# A nanobody against the Bola-like protein of Malassezia

A phenylalanine on a loop of the Bola-like protein from Malassezia marks the site this nanobody covers, along with neighbouring strands and loops. All structures and binding effects here come from computation, not from measurements at the bench.

Target: MRVPAILFRAPLVRAPARAFSTSMHVRTEAVTAEEKQGRIISILKAKFAPTDLQVEDISGGCGAFFAIMLTSHAFQGKSTIQAHRMVNKEIKDVIDDIHGLQLKTAAAPE

Starting nanobody: QVKLEESGGGLVQAGRSLRLSCAASEHTFSDYFMGWFRQAPGKERESVAVINPDGSSTSYADSVKGRFTISRDNAKKTLYLQMNSLKPEDTAVYYCAAVVFSGRPHWSWGQGTQVTVSS

Predicted starting complex, target first:
């Protein structure tokens, strides 16, 4: 079924608008997840100066589970366990509100 | 890369139960966040349930809380979705998924299994 868009008329259509506006005051149901994501990104950029950083909410917008990929020169000479501990230490306050984390770290070349 | 095969879908009357299974052929199955997603006709794919690698933490969409239960058996490399008190609005293709790091972290999907709930 196609939701006719621009032709939205009350009491019709197209709304889609219907789905969008059902939440009072919010167009976004992921505000908390976005806030957690932004904090993680800010901390990791400041602490590790990464050459690659990806932070994704994998819980469908709930902010309960995150997957993080982080490449940094700071991980040269570190084991996977050591690198993960370094990351967890820096984002500890944010991850107290997160129910799970999948983390991949890599040492940047040179 | 994890290969995922869903099974257990079918036609079922509202109020009944159905159990979906997902077999994985990856020897490191226990390292993955796993989940079930669904896509109803004309709608975007949505998260239904997510489970962490050892099964100790789960998350559910509000629409299925109290009715659906995600679980995993790491020894059998199998993910499950127990769906109780099914409603017509649960009709969708259900996808098994795992989080992978090939490129950006993202969900990698199985082929899907159809669940149709009749009134």
């Amino acid at each position: 079924m196609r939701v006719p868009a621009i032709l939205f008329r009350a009491p019709l259509v197209r709304a889609p608008a219907r789905a969008f506006s059902t939440s009072m005051h919010v167009r976004t149901e992921a505000v908390t997840a976005e806030e957690k994501q932004g904090r993680i990104i800010s901390i990791l950029k400041a602490k590790f100066a990464p050459t690659d950083l990806q932070v994704e909410d994998i819980s469908g917008g709930c902010g309960a589970f995150f997957a993080i990929m982080l490449t940094s020169h700071a991980f040269q000479g570190k084991s996977t366990i050591q690198a993960h501990r370094m990351v967890n230490k820096e984002i500890k306050d944010v991850i107290d509100d997160i129910h799970g984390l999948q983390l991949k770290t890599a040492a940047a070349p040179e | 890369q994890v290969k995922l095969e869903e099974s257990g879908g079918g036609l079922v009357q509202a109020g009944r139960s159905l159990r979906l299974s997902c077999a994985a052929s990856e020897h490191t199955f226990s390292d993955y966040f796993m989940g079930w997603f669904r896509q109803a006709p004309g709608k975007e794919r949505e998260s239904v349930a997510v489970i962490n690698p050892d099964g100790s933490s789960t998350s559910y969409a509000d629409s299925v809380k109290g009715r659906f239960t995600i679980s995993r058996d790491n020894a059998k490399k199998t993910l499950y979705l127990q769906m109780n008190s099914l409603k017509p609005e649960d009709t969708a293709v259900y996808y098994c998924a795992a989080v992978v790091f090939s490129g950006r972290p993202h969900w990698s999907w199985g082929q899907g299994t159809q669940v149709t709930v009749s009134s």

Numbering runs sequentially along each chain, not by an antibody scheme. The nanobody's CDR1 and CDR2 loops meet that phenylalanine, target Phe65, while CDR3 lies across the strands. Each step is compared with the working design, the best so far.

## Around target Phe65 and Gln102

Step 1. What happens if nanobody Thr58 goes to Pro and Val99 to Ser? Thr58, in CDR2, grazes target Phe65; Val99, in CDR3, rests against target Ile58 and Gln102 and hydrogen-bonds to the latter through its backbone.

Result: The modelled interaction gets weaker, and no reliable pose emerges. Proline may strain the backbone, or serine may give up useful nonpolar contact.

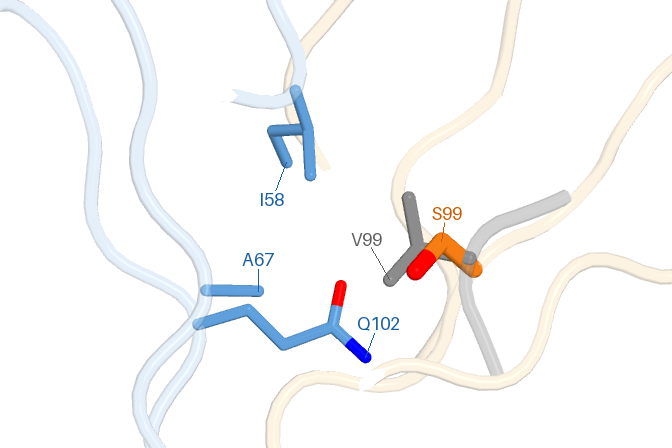
Val99 to Ser, overlaid on the earlier pose near target Ile58 and Gln102, with the old side chain gray, the new one orange and target residues blue. Here and below, any dashes link polar atoms that lie close in one sampled model; some don't hold up in repeat predictions, and the text doesn't count them.

Step 2. How about nanobody Phe33 to Tyr with Phe101 to Val? Phe33, in CDR1, nestles among target Ile58, Phe65, Gly100, Leu101 and Gln102. Phe101, in CDR3, covers target Ala67, Met69, Gln102 and Lys104.

Result: This pair weakens the modelled interaction and leaves the pose uncertain. Either the added hydroxyl or the lost ring could be responsible.

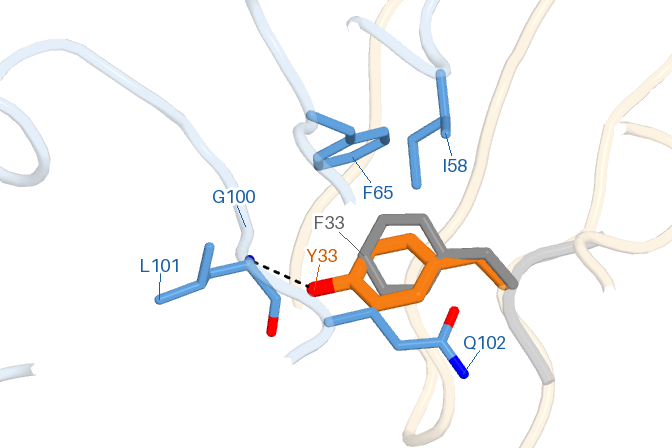
Phe33 to Tyr among target Ile58, Phe65 and Gln102.

Step 3. What does nanobody Thr58 to Trp do, where threonine only brushes target Phe65?

Result: The modelled interaction gets stronger, and Trp58 joins the working design. Tryptophan also just brushes Phe65, so the contacts do not explain the gain.

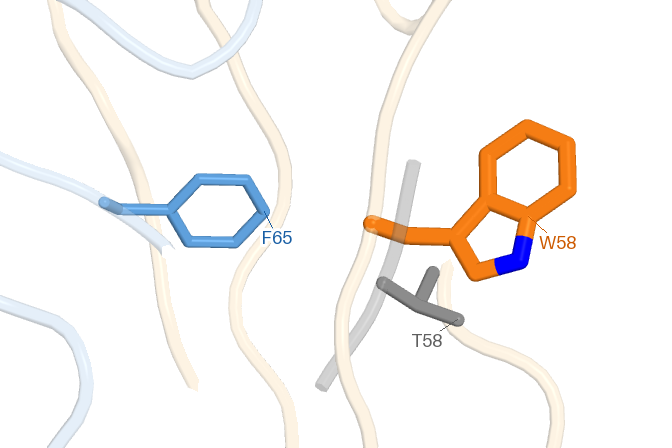
Thr58 to Trp beside target Phe65.

## CDR3 and the target's strands

Step 4. Nanobody Pro105 sits against target Gln54, Glu56 and Ala67. What follows from Pro105 to Glu?

Result: The modelled interaction gets much weaker, with no dependable pose. A negative charge near target Glu56 is probably unwelcome.

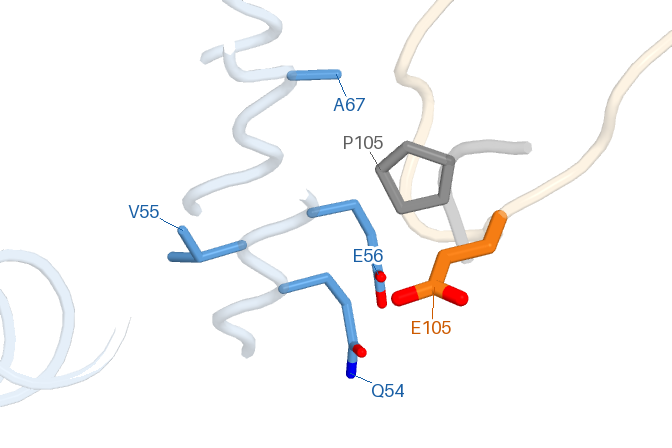
Pro105 to Glu, overlaid on the earlier pose near target Gln54, Glu56 and Ala67.

Step 5. And nanobody Phe101 to Ser? The ring now spans target Ala67, Met69, Gln102, Leu103 and Lys104.

Result: Here the modelled interaction weakens sharply, and the binder cannot be placed with confidence. A small polar side chain likely leaves this broad patch uncovered.

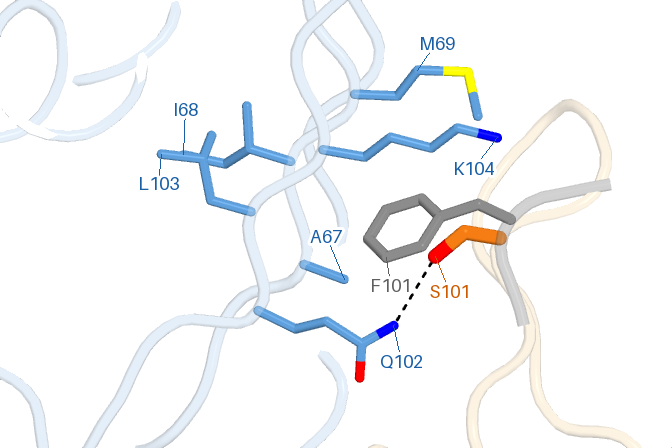
Phe101 to Ser beside target Ala67, Met69 and Lys104.

Step 6. Nanobody Arg104 hydrogen-bonds to target Gln54 and forms a salt bridge with Glu56. What comes of reversing its charge, Arg104 to Glu?

Result: A much weaker modelled interaction, without a settled pose. Attraction to target Glu56 presumably turns into repulsion.

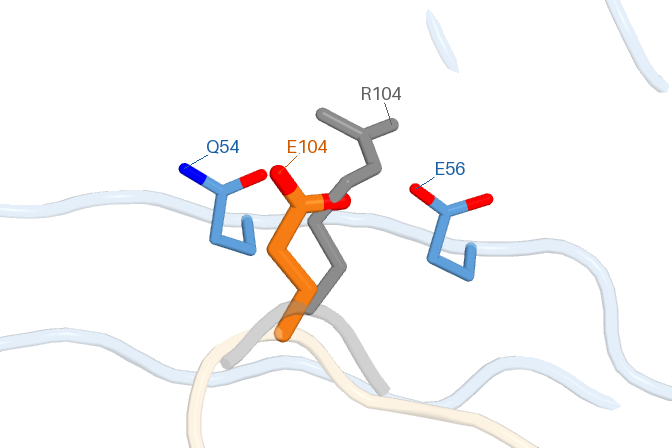
Arg104 to Glu beside target Gln54 and Glu56.

## The pocket around nanobody residue 33

Step 7. What about nanobody Phe33 to Leu? The ring fills the space between target Ile58, Phe65 and Gly100 through Gln102, and its backbone hydrogen-bonds to Gln102.

Result: The modelled interaction stays about level, and Phe33 is retained. Leucine keeps the same partners in a shifted pose, and nanobody Trp107 gains a hydrogen bond to target Ile58's backbone. Aromaticity seems optional here.

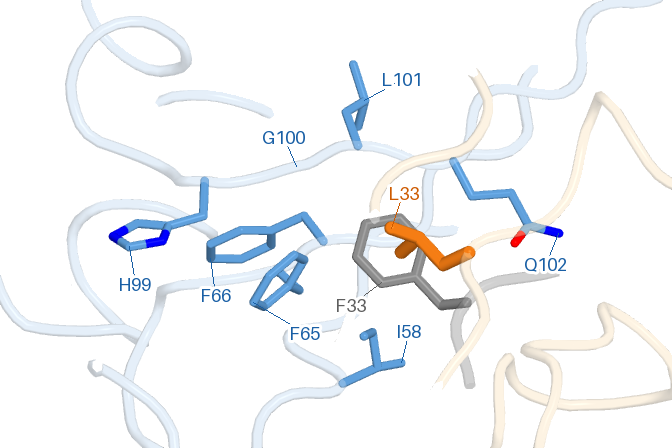
Phe33 to Leu among target Ile58, Phe65, Leu101 and Gln102.

Step 8. How does nanobody Phe33 to Ala fare in that same pocket?

Result: The modelled interaction gets weaker. Alanine keeps only target Gln102, backbone bond included. Nanobody Asn52 now meets target Phe65 and Trp107 bonds to target Ile58's backbone, but these apparently cannot replace the missing hydrophobic bulk.

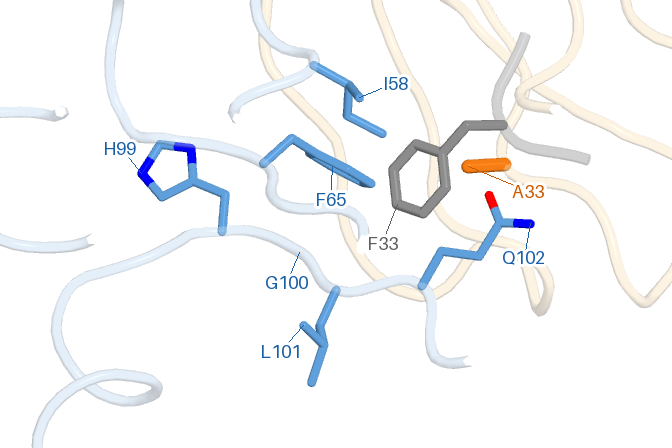
Phe33 to Ala among target Ile58, Phe65 and Gln102.

## Across the strands and the target's His99 loop

Step 9. What does a hydroxyl do in nanobody Phe101 to Tyr, on the ring lying over target Ala67, Met69 and Gln102 through Lys104?

Result: It makes the modelled interaction far weaker, and no trustworthy pose appears. The hydroxyl may lack room or a hydrogen-bonding partner.

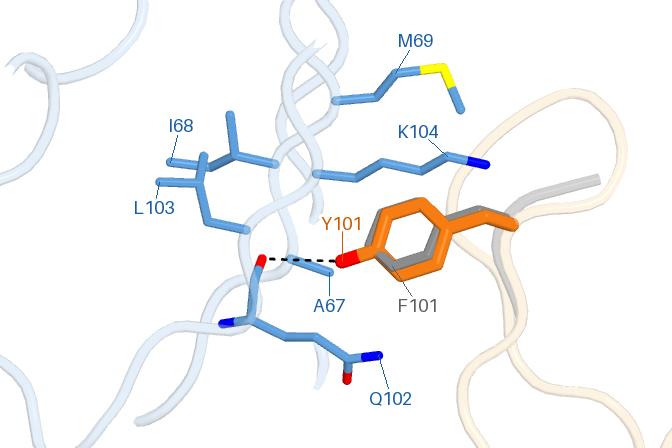
Phe101 to Tyr beside target Ala67, Met69 and Lys104.

Step 10. Nanobody Asn52, in CDR2, hydrogen-bonds to the backbone of target His99. What happens with Asn52 to Gln?

Result: The modelled interaction weakens and the placement becomes doubtful. The amide remains, but an extra methylene probably carries it past its partner.

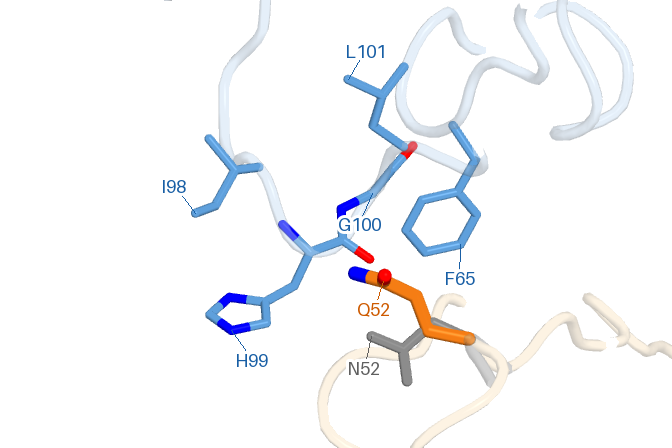
Asn52 to Gln, overlaid on the earlier pose near target Phe65 and His99.

Step 11. What of nanobody Val99 to His together with Pro105 to Lys? Valine touches target Ile58 and Gln102; proline touches target Gln54, Glu56 and Ala67.

Result: Together they give a weaker modelled interaction. The new histidine stays against target Ile58 and hydrogen-bonds to Glu56 and Gln102, while the lysine finds no lasting partner. The pose shifts, costing nanobody Phe33 its backbone bond and Arg104 its salt bridge. The losses seem to outweigh the gains, though neither change can be singled out.

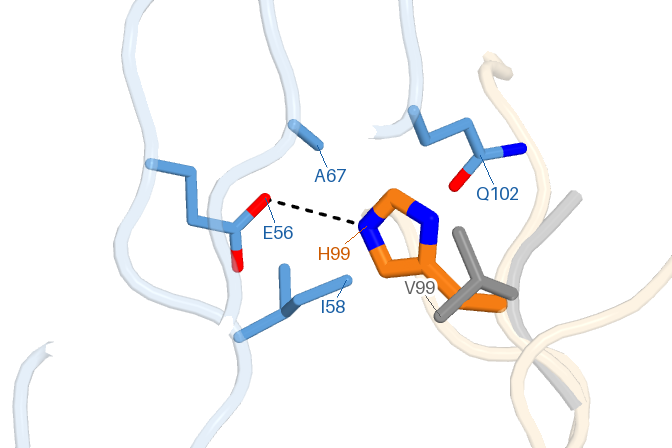
Val99 to His near target Glu56, Ile58 and Gln102, with the old binder overlaid on the new pose.

Step 12. What happens with nanobody Arg104 to Tyr, at the position bonded to target Gln54 and Glu56?

Result: The modelled interaction gets stronger, so Tyr104 is carried forward. Tyrosine only skims target Gln54 and Met69, which does not account for the gain. The salt bridge is evidently dispensable, suggesting that step 6 suffered from the added negative charge.

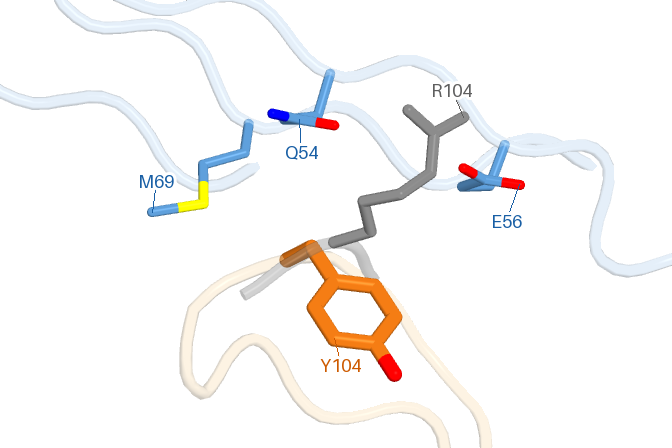
Arg104 to Tyr near target Gln54, Glu56 and Met69.

Step 13. Nanobody Phe101 now covers target Ala67 through Met69 and Gln102 through Lys104. What does Phe101 to Asp bring?

Result: The modelled interaction becomes much weaker, with no credible pose. Although target Lys104 is nearby, this patch seems to prefer a nonpolar ring to a charged partner.

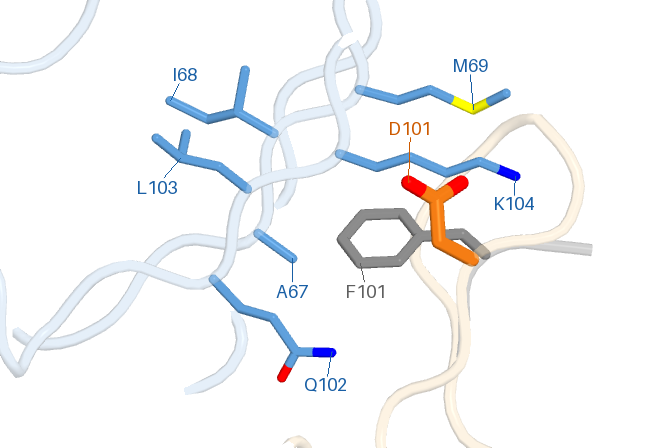
Phe101 to Asp, overlaid on the earlier pose near target Met69 and Lys104.

## Beside target Phe65 and Met69

Step 14. How do nanobody Ser57 to Arg and Gly103 to Leu fare together? Serine, in CDR2, lies against target Phe65; glycine, in CDR3, grazes target Met69.

Result: The modelled interaction is essentially unchanged, and neither change is kept. Arginine stays on Phe65 and adds a salt bridge to target Asp97, while leucine skims target Gln54 and Met69. Both may be neutral, or their effects may cancel.

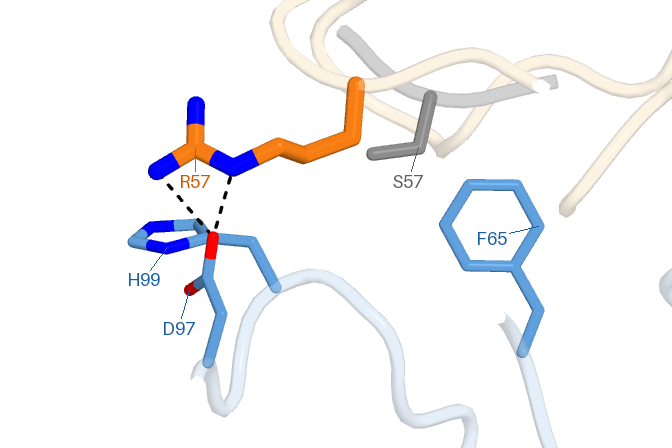
Ser57 to Arg near target Phe65, Asp97 and His99.

Step 15. And nanobody Gly103 to Ile alone, at that glancing contact with target Met69?

Result: The modelled interaction weakens greatly, and the pose is unresolved. Since leucine was accommodated in step 14, isoleucine's branching next to the backbone is a likelier problem than its size.

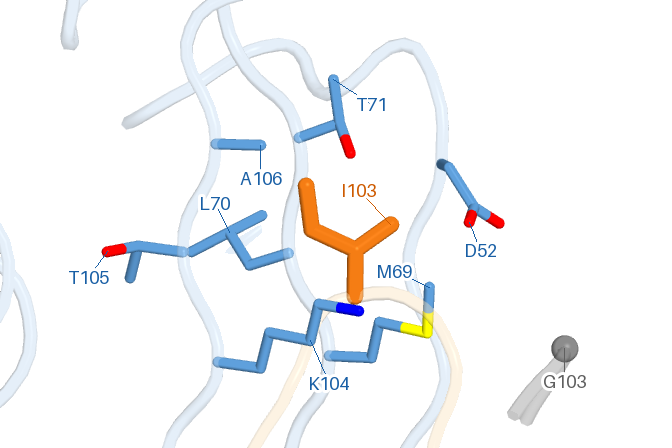
Gly103 to Ile, overlaid on the earlier pose near target Met69 and Lys104.

Step 16. What does nanobody Phe33 to Tyr do by itself, in the pocket lined by target Ile58, Phe65 and Gly100 through Gln102?

Result: A far weaker modelled interaction follows, with no convincing pose. A pocket that accepts phenylalanine and leucine probably cannot house the hydroxyl.

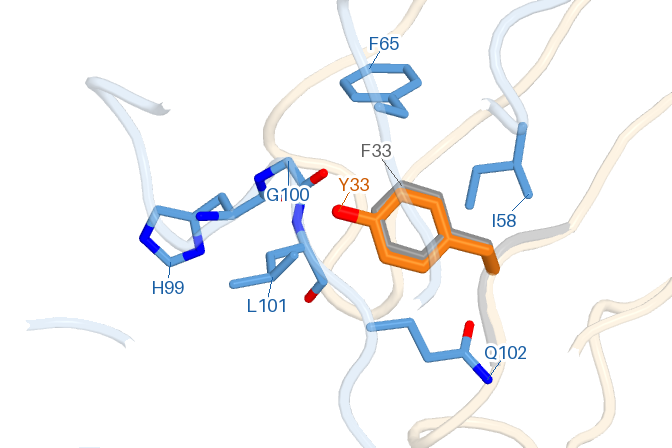
Phe33 to Tyr, overlaid on the earlier pose among target Ile58, Phe65 and Gln102.

Step 17. What about nanobody Ser57 to Leu with Pro105 to Phe? Serine touches target Phe65, and proline touches target Gln54, Glu56 and Ala67.

Result: The modelled interaction gets much stronger, and both changes enter the working design. Leu57 reaches target Phe65, Asp97 and His99. Phe105 spreads over target Ala67 through Met69 and Gln102 through Lys104, its backbone hydrogen-bonding to Gln54. The pose shifts: nanobody Phe33 loses its backbone bond to target Gln102, and Val99 leaves that residue. Broader nonpolar contact likely outweighs these losses, but the credit cannot be divided between the changes.

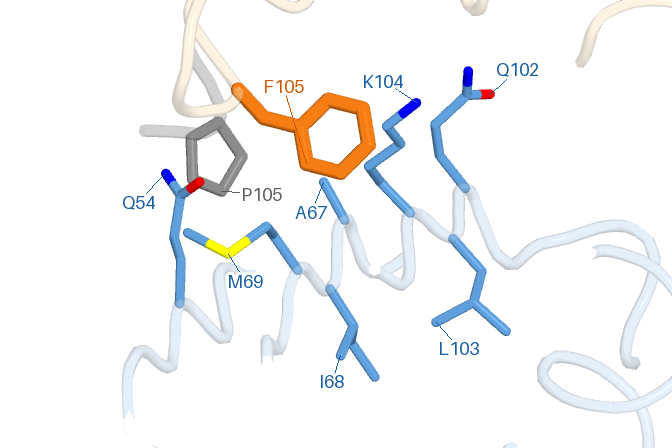
Pro105 to Phe beside target Gln54, Ala67, Met69 and Lys104.

Step 18. What follows from nanobody Tyr104 to Val plus Phe105 to His? Tyrosine brushes target Gln54, while phenylalanine covers the strands around target Met69 and Gln102.

Result: The modelled interaction gets much weaker, and no firm pose is found. A smaller, more polar ring may suit the strands poorly, though valine could also contribute.

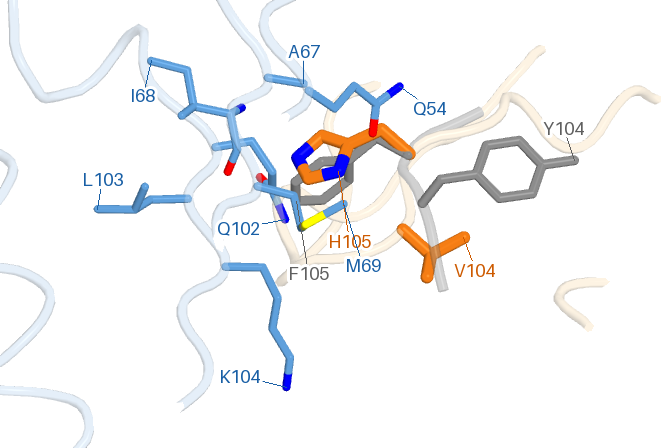
Tyr104 to Val and Phe105 to His, overlaid on the earlier pose near target Gln54, Met69 and Gln102.

## What the target wants

The best design comes from step 17 and carries Leu57, Trp58, Tyr104 and Phe105. Its modelled interaction is much stronger than the starting nanobody's, and its interface is predicted with confidence.

Final nanobody: QVKLEESGGGLVQAGRSLRLSCAASEHTFSDYFMGWFRQAPGKERESVAVINPDGSLWSYADSVKGRFTISRDNAKKTLYLQMNSLKPEDTAVYYCAAVVFSGYFHWSWGQGTQVTVSS

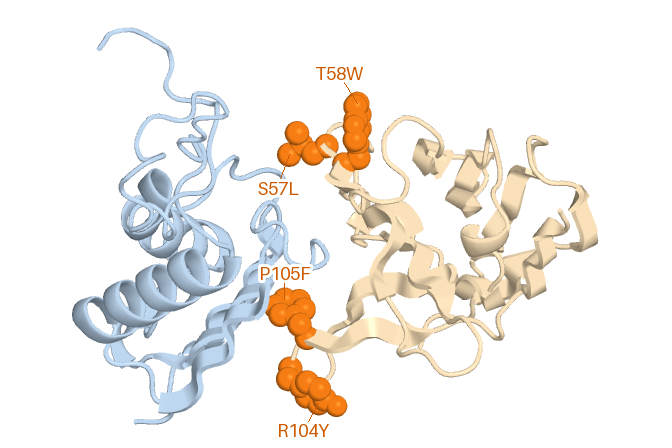
The whole final complex, with the target pale blue, the binder pale orange and side chains that differ from the start as orange spheres.

The predictions favor hydrophobic coverage of two areas. Around target Phe65 and Ile58, nanobody position 33 needs a sizeable nonpolar side chain, Phe or Leu, supported by Val50, Leu57, Ser59, Val99 and Trp107. Nanobody Asn52 supplies a short amide for the backbone of target His99. On the strands around target Met69 and Lys104, the predictions favor phenylalanines at nanobody positions 101 and 105, the latter introduced only alongside Leu57. Nanobody Trp58 and Tyr104 also help, for reasons their contacts leave unclear.

On the nanobody, the predictions argue against tyrosine at 33 or 101, alanine at 33, small polar or acidic residues at 101, glutamate at 104 or 105, glutamine at 52 and isoleucine at 103. Salt bridges appear to matter less to this target than well-fitted nonpolar side chains.